Scientist: What surface of the target does this minibinder cover?

Colleague: The target is an SGNH hydrolase-type esterase domain-containing protein from Desulfovibrio. The 71-residue binder lies along one of its strands and spreads onto a neighboring helix and several loops, which mix hydrophobic and charged side chains. All the structures and binding effects we discuss are computed, not measured.

Scientist: Here is the target sequence: MPRAFTHTWFFFGDSLTLGVNDNRMPGGWVSRLVLLGQEAGLYRFPPATFYNLGARRQSTADLARRWRQEVDCRQMPGMVPHLVFCAGVVDMAAPGGGQPVALDKAMYCLRTMLTEAAPLAPTLVISPPPVADPTVRRRIAELSAAQAALCAELGLPFADIHAALAASHSYMDDLSDGLHPGPEGCTVMAETLLTQNTVRDFLHADMGEEGN

And here is the starting binder: MIEFKKEDEDGKPVYGTYKDKNGNTVLIIASPKVDDEELQKVIKNAGEIIVIPDDYTEEQIKEFEEWLDSF

Modelled complex:
């Protein structure tokens, strides 16, 4: 096998992953999580590389269509890839208008994506965060539970943060447009993620020693 | 080559930048001492973030730089 020169984490998601409402940290909760992980001493040898591949208005189906190409165009000899998916808010909130995506359609897209992704690289799923509208929030919670069950079936780690964020005043009160966390909300999300052993283990990864 | 933009009082790198062959800026974070204001200024223009562990030896940094430069 080629020598590893970097371990690479590809973060896929929607505008929440892109960090569009965090005007104090480009990349929002992803950037904040990266820095918290360094502060916590999670990254060892070799260097850790992080890509924020969030994009506006991305449903689970939209991620399923692009994730492989985005990895392939960045993958190089010496990179050890890791995949992170955080999807479902767009599916259930339908922020551009129209009807929310049916639960079984979102889950079909997610299953197809994870079944292809898991053999290629370590894969983590993060539960979709809550929104302000209680009807949409209930749909997202139902989706999150279905995602957890799918990850358990597939033997994949799942970072279950939906309930913790929904219970956090600091997170929920920072959804200025009802959807996108600002700086405080992105901080809370990143901190909540890092409290989970699943996330800490995924970022720490059991990396082999250089050489031999 | 990584251009380290800031060093601490012991000469240890704090952060730097690397230009890839397409002209994209890569942020290199080498120390947890980077404050949020400086990070905001640098990360704003970066296309990716690389974190170098604080126990990285000079030989390891050189090997990593050579790998980066091979692209």
């Amino acid at each position: 096998m080629p020598r590893a020169f970097t371990h690479t984490w590809f973060f896929f998601g929607d505008s929440l992953t892109l960090g569009v409402n965090d005007n104090r940290m480009p990349g929002g909760w992803v950037s904040r999580l990266v820095l918290l992980g360094q502060e916590a001493g999670l990254y060892r040898f070799p260097p850790a590389t992080f890509y924020n591949l969030g994009a506006r208005r991305q449903s689970t189906a939209d991620l399923a269509r692009r994730w492989r190409q985005e990895v392939d165009c960045r993958q190089m000899p010496g990179m050890v890839p890791h995949l992170v998916f955080c999807a479902g808010v767009v599916d259930m909130a339908a922020p551009g208008g129209g009807q929310p995506v049916a639960l079984d359609k979102a889950m079909y897209c997610l299953r197809t994506m994870l079944t292809e992704a898991a053999p290629l690289a370590p894969t983590l799923v993060i539960s979709p965060p809550p929104v302000a509208d209680p009807t949409v929030r209930r749909r997202i919670a139902e989706l999150s539970a279905a995602q957890a069950a799918l990850c358990a079936e597939l033997g994949l780690p799942f970072a279950d943060i939906h309930a913790a964020l929904a219970a956090s005043h600091s997170y929920m009160d920072d959804l200025s447009d009802g959807l996108h966390p600002g700086p405080e909300g992105c901080t809370v999300m990143a901190e909540t993620l890092l409290t989970q052993n699943t996330v800490r283990d995924f970022l720490h990864a059991d990396m082999g020693e250089e050489g031999n | 080559m990584i251009e380290f933009k800031k060093e601490d009082e012991d000469g240890k790198p704090v952060y730097g930048t690397y230009k890839d062959k397409n002209g994209n800026t890569v942020l290199i974070i080498a120390s947890p001492k980077v404050d949020d204001e400086e990070l905001q200024k640098v990360i704003k223009n970066a296309g990716e973030i690389i974190v170098i562990p604080d126990d990285y030896t000079e030989e390891q940094i050189k090997e990593f730089e050579e790998w980066l430069d091979s692209f």

What happens on changing the binder's alanine 30 to proline?

Colleague: Ala30 sits in a loop and only grazes the target's Gln38. The change is expected to hurt, and the mutant has no reliable modelled pose. Proline may restrict the backbone unfavorably here, though there are no contacts to confirm that.

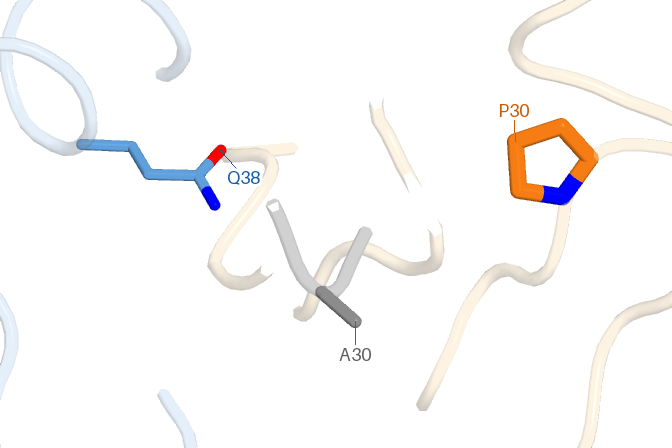
Alanine 30 to proline, overlaid on the earlier pose near target Gln38, with the old side chain gray, the new one orange and target residues blue. Each close-up shows one of several predicted models, with close polar atoms joined by dashes; the description keeps to bonds found in a majority of the models.

Scientist: What about valine 51 to glutamate?

Colleague: Val51, on the binder's fourth strand, rests against target Gln38, Tyr43 and Phe50 and shares a backbone hydrogen bond with Ala48. Glutamate is expected to hurt. No clear docking emerges, probably because burying a charge beside those aromatic rings is costly.

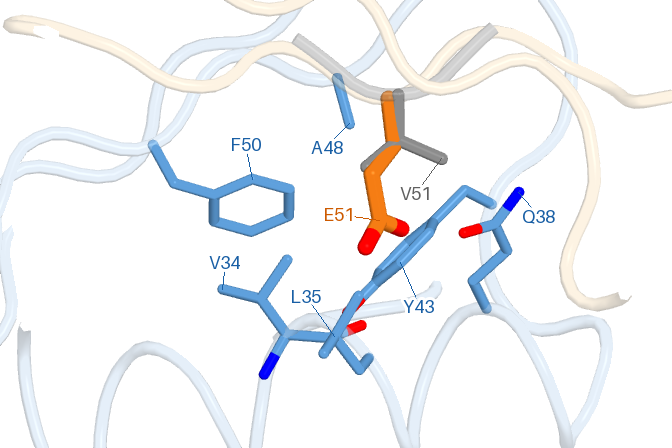
Valine 51 to glutamate, overlaid on the earlier pose among target Gln38, Tyr43, Ala48 and Phe50.

Scientist: And glutamate 63 to glutamine?

Colleague: Glu63, in the binder's second helix, forms a salt bridge with target Arg3 and touches Phe5. Little difference is expected, so the start remains the running best. Glutamine loses the bridge and only brushes Phe5, suggesting that this charge pair contributes little.

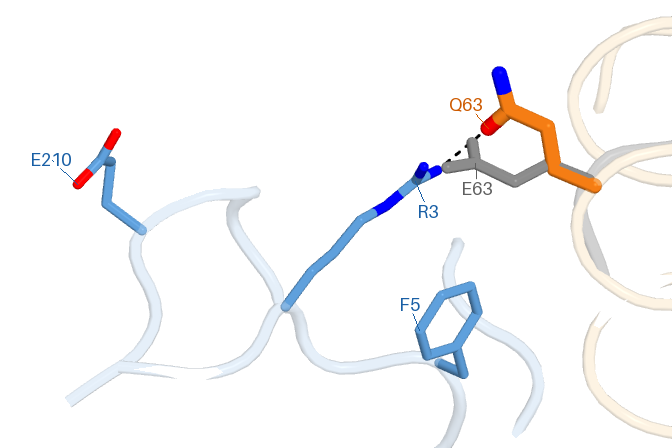
Glutamate 63 to glutamine, with target Arg3, Phe5 and Glu210.

Scientist: How does isoleucine 49 to lysine fare?

Colleague: Ile49, on the fourth strand, pairs its backbone with that of target Phe50. This change is expected to hurt, and the mutant cannot be placed with confidence. Lysine could make the same backbone bond, so the trouble likely lies in putting a long, charged side chain near hydrophobic target residues.

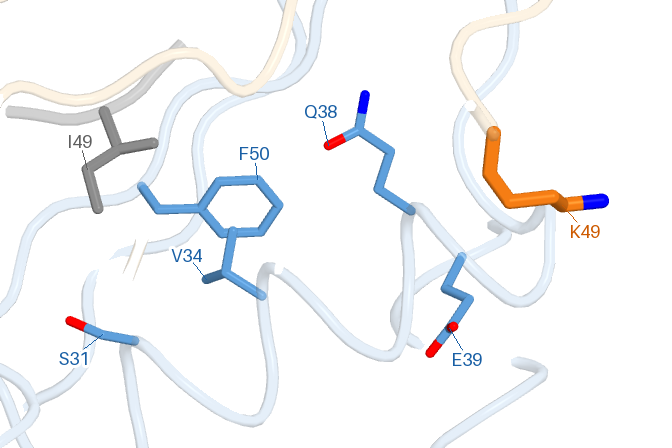
Isoleucine 49 to lysine, overlaid on the earlier pose near target Ser31, Val34 and Phe50.

Scientist: What does changing glycine 47 to threonine do?

Colleague: Gly47, in the loop entering that strand, has only a glancing contact with target Tyr51. Threonine is expected to help, and this mutant becomes the running best. The contact stays just as faint, so it doesn't explain the gain. Replacing a flexible glycine may steady the start of the strand.

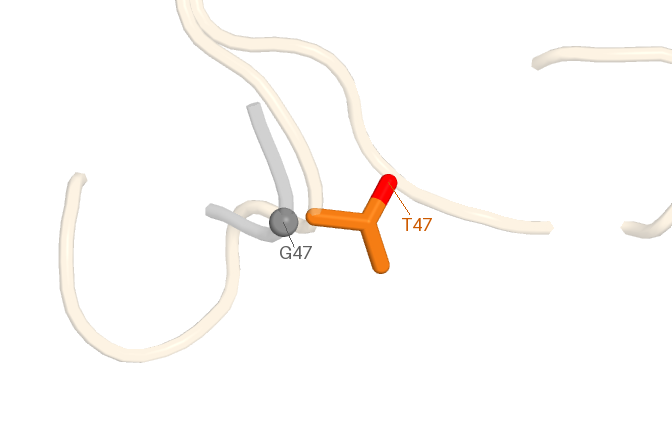
Glycine 47 to threonine, with no target residue near enough to draw.

Scientist: With Thr47 in place, what about isoleucine 49 to arginine?

Colleague: Ile49 still has its backbone bond to target Phe50. Arginine is expected to hurt badly, leaving no dependable pose. As with lysine, a long, positive side chain seems a poor fit where the strands meet.

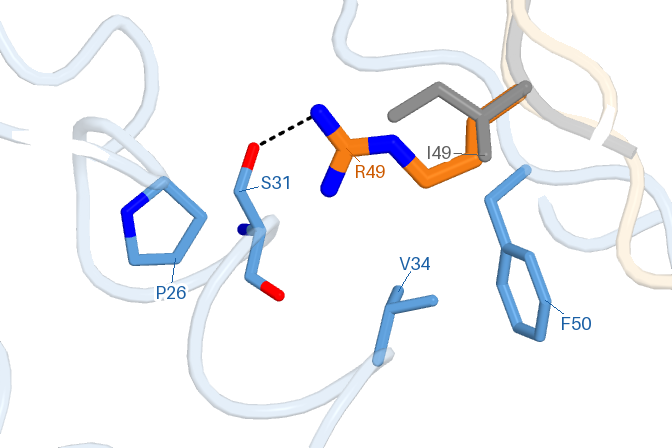
Isoleucine 49 to arginine, with target Pro26, Ser31, Val34 and Phe50.

Scientist: And aspartate 36 to proline?

Colleague: Asp36, in the binder's first helix, scarcely reaches target Met25. This change is expected to help a great deal, and it joins Thr47 in the running best. Pro36 settles against Met25. Elsewhere, binder Thr47 gains a backbone hydrogen bond with target Asn52 and binder Ile49 meets target Ser31, while binder Glu48 loses its hydrogen bond to target Tyr51. A nonpolar ring probably suits methionine better than a carboxylate does, and proline often fits well at the start of a helix.

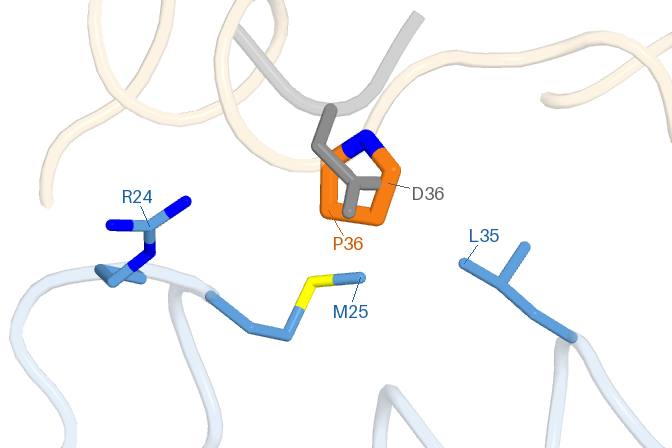
Aspartate 36 to proline, with target Arg24, Met25 and Leu35.

Scientist: What comes of valine 51 to leucine?

Colleague: Val51 still lies against target Gln38, Tyr43 and Phe50, with its backbone bonded to Ala48. Leucine is expected to hurt severely. It keeps those contacts and adds target Val34, and binder Ile52 gains a backbone hydrogen bond to target Gln38, though binder Ile49 leaves target Ser31. The contacts hardly explain so large a penalty. Perhaps valine's compact, beta-branched shape fits the space and supports the strand better.

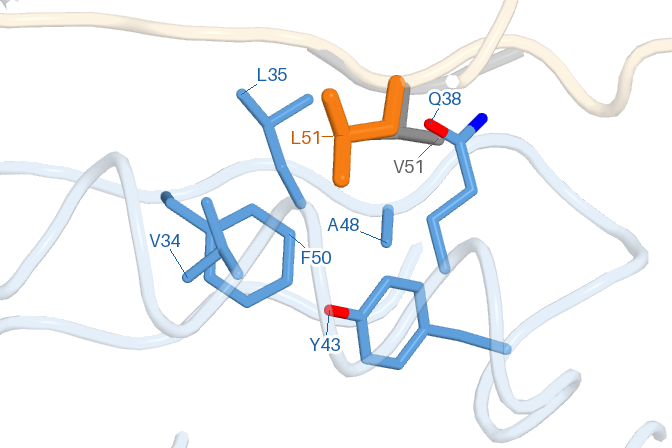
Valine 51 to leucine, with target Val34, Gln38, Tyr43 and Phe50.

Scientist: How about threonine 47 to valine?

Colleague: Thr47 now pairs its backbone with target Asn52. The change is expected to hurt greatly, so threonine stays. Valine preserves that bond, and binder Glu48 regains its hydrogen bond to target Tyr51, so no lost contact accounts for the result. The two side chains are similar in shape, which suggests that threonine's hydroxyl matters, possibly because the site is exposed to water.

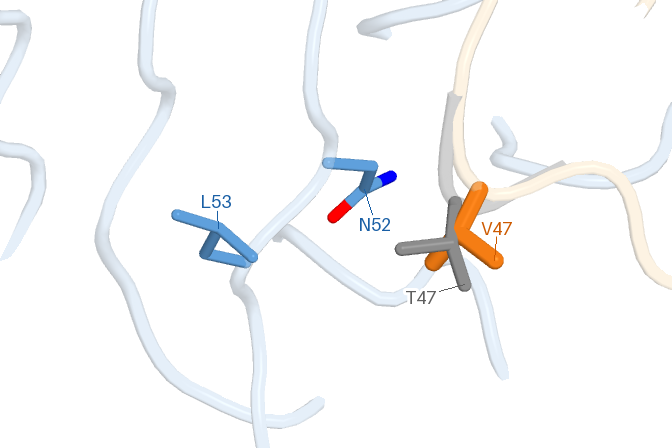
Threonine 47 to valine, with target Asn52 and Leu53.

Scientist: And phenylalanine 64 to leucine?

Colleague: Phe64, in the second helix, leans on target Pro47. Leucine is expected to hurt a lot. It has no lasting contact with the target, although binder Glu48 again bonds to target Tyr51. The aromatic ring probably spans a gap that leucine cannot fill.

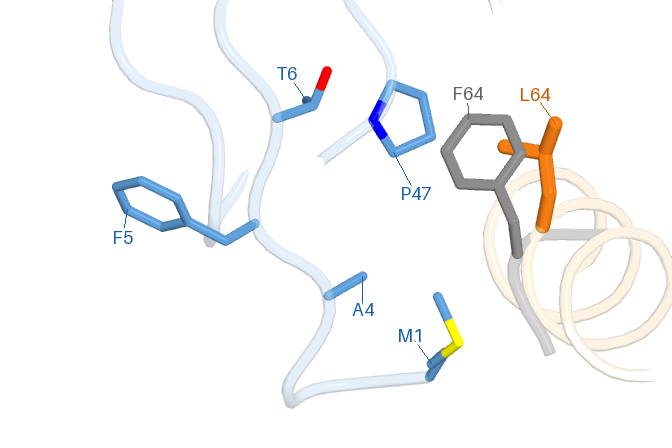
Phenylalanine 64 to leucine, with target Phe5, Thr6 and Pro47.

Scientist: What happens with isoleucine 43 to alanine?

Colleague: Ile43, in the loop after the first helix, only skims target Pro26 in the running best. Alanine is expected to help substantially, and it is carried forward with Pro36 and Thr47. It touches Pro26 just as lightly, while binder Asp55 gains a contact with target Phe45. The local contacts offer no explanation, but removing bulk may let the binder seat more comfortably.

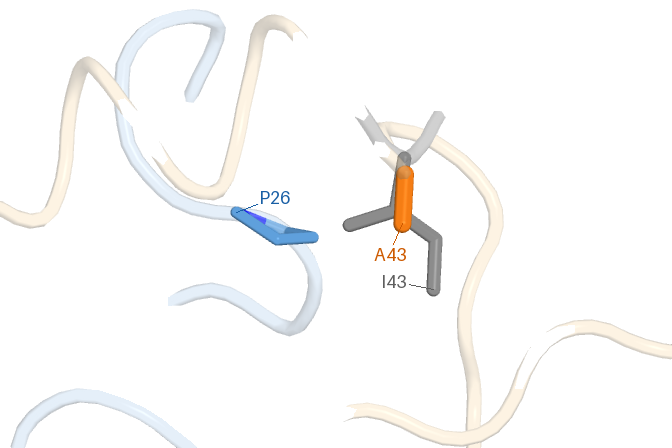
Isoleucine 43 to alanine, with target Pro26.

Scientist: On this background, what does valine 51 to glutamate do?

Colleague: Val51 retains its target partners, Gln38, Tyr43, Phe50 and the backbone of Ala48. Here the change is expected to hurt heavily. Once more no convincing pose appears, so the improvements elsewhere apparently cannot offset a charge in this spot.

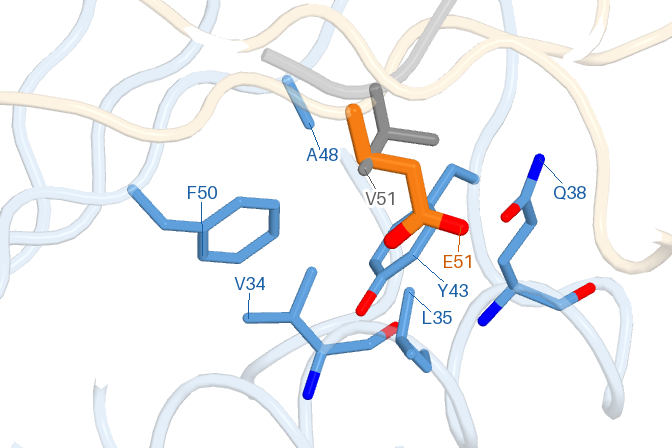
Valine 51 to glutamate, overlaid on the earlier pose beside target Val34, Gln38, Tyr43 and Phe50.

Scientist: And alanine 30 to glutamate?

Colleague: Ala30 still makes only light contact with target Gln38. Glutamate is expected to hurt. It engages Gln38 no better, and binder Pro32, Leu39 and Gln40 lose their contacts with target Glu39, Met25 and Arg24, respectively. Its size, or repulsion from target Glu39, may shift this side of the binder.

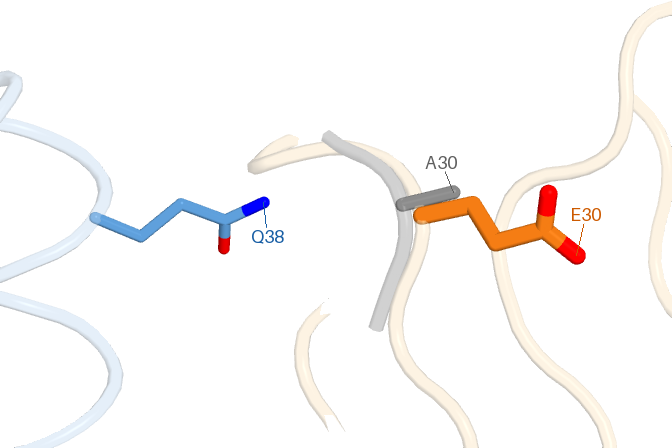
Alanine 30 to glutamate, with target Gln38.

Scientist: What about glutamine 40 to phenylalanine?

Colleague: Gln40, in the first helix, lies against target Asn23, Arg24 and Pro26 and hydrogen bonds to the backbone of Met25. The change is expected to be about neutral and isn't kept. Phenylalanine contacts that same stretch, Met25 included, without the hydrogen bond. The ring's packing may roughly repay the lost bond.

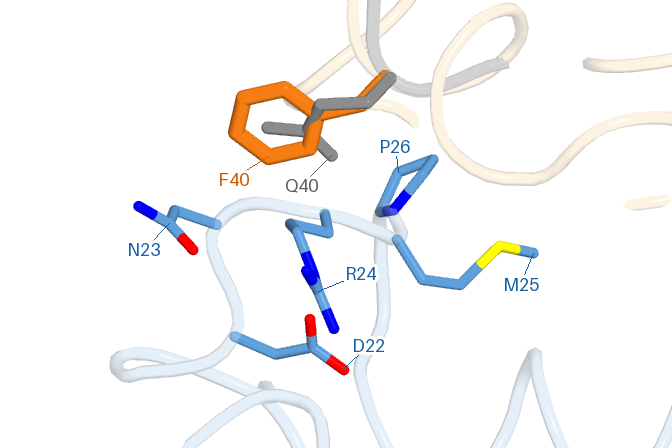
Glutamine 40 to phenylalanine, with target Asn23, Arg24, Met25 and Pro26.

Scientist: How does glutamate 37 to tryptophan compare?

Colleague: Glu37, in the same helix, touches target Arg24 and forms a salt bridge with it. Tryptophan is expected neither to help nor to hurt, so the running best stands. The bridge goes, but the new side chain still rests on Arg24. Aromatic rings can interact favorably with arginine, which may even out the trade.

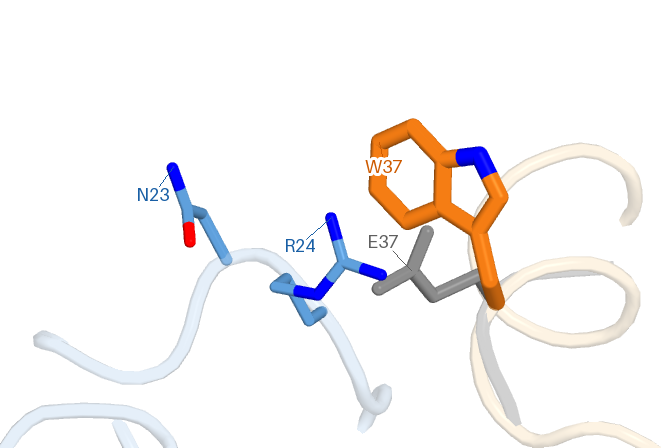
Glutamate 37 to tryptophan, with target Asn23 and Arg24.

Scientist: And phenylalanine 71 to tryptophan?

Colleague: Phe71, at the binder's C-terminus, contacts target Met76 and Met79. No real difference is expected, and phenylalanine stays. Tryptophan touches Met76 and Pro77 instead, while binder Trp67 also reaches target Met76. This loop seems to accept either aromatic side chain.

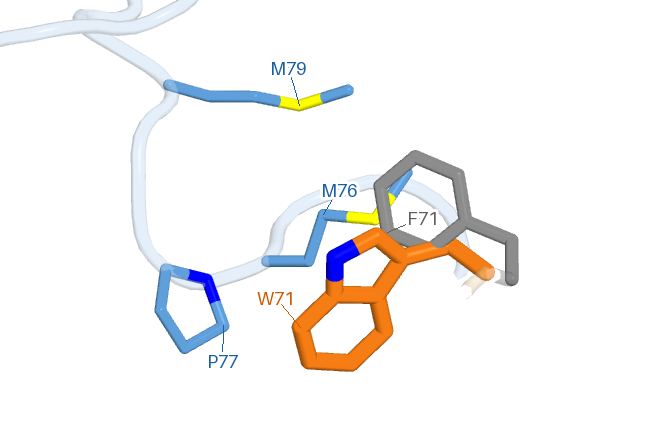
Phenylalanine 71 to tryptophan, with target Met76, Pro77 and Met79.

Scientist: What about isoleucine 49 to leucine?

Colleague: Ile49 touches target Ser31 and holds its backbone bond with Phe50. Predicted binding is essentially unchanged, so isoleucine is retained. Leucine keeps both interactions and adds target Val34. Taken with lysine and arginine, this suggests that being nonpolar matters more here than exact shape.

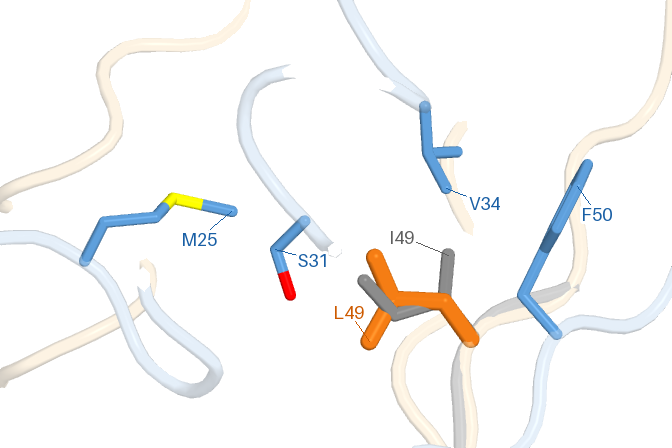
Isoleucine 49 to leucine, with target Met25, Ser31, Val34 and Phe50.

Scientist: Which design comes out best overall?

Colleague: The one combining aspartate 36 to proline, isoleucine 43 to alanine and glycine 47 to threonine. Together they are expected to help greatly relative to the start, and the interface is predicted with confidence. Its sequence is: MIEFKKEDEDGKPVYGTYKDKNGNTVLIIASPKVDPEELQKVAKNATEIIVIPDDYTEEQIKEFEEWLDSF

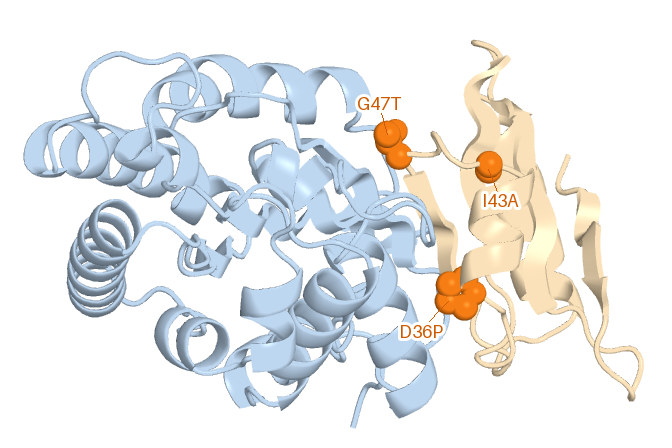
The final complex, with the target pale blue, the binder pale orange and the side chains that differ from the start as orange spheres.

Scientist: So what does this target want from a binder?

Colleague: The predictions favor backbone pairing along its strand, with binder positions 47, 49 and 51 bonded to target Asn52, Phe50 and Ala48. They prefer threonine to glycine or valine at 47, isoleucine or leucine at 49, and valine at 51.

On one flank they favor the binder's Phe64 against target Phe5 and Pro47. Binder Trp67 lies on the nearby methionine-bearing loop, though no mutant tests it, and position 71 takes phenylalanine or tryptophan. On the other flank they favor proline at binder position 36 against target Met25, and alanine at binder positions 30 and 43. The salt bridges from binder Glu37 and Glu63 and the hydrogen bond from Gln40 each look replaceable.

In the binder, the predictions argue against positive charge at 49, glutamate or even leucine at 51, proline or glutamate at 30, and trading the ring at 64 for leucine.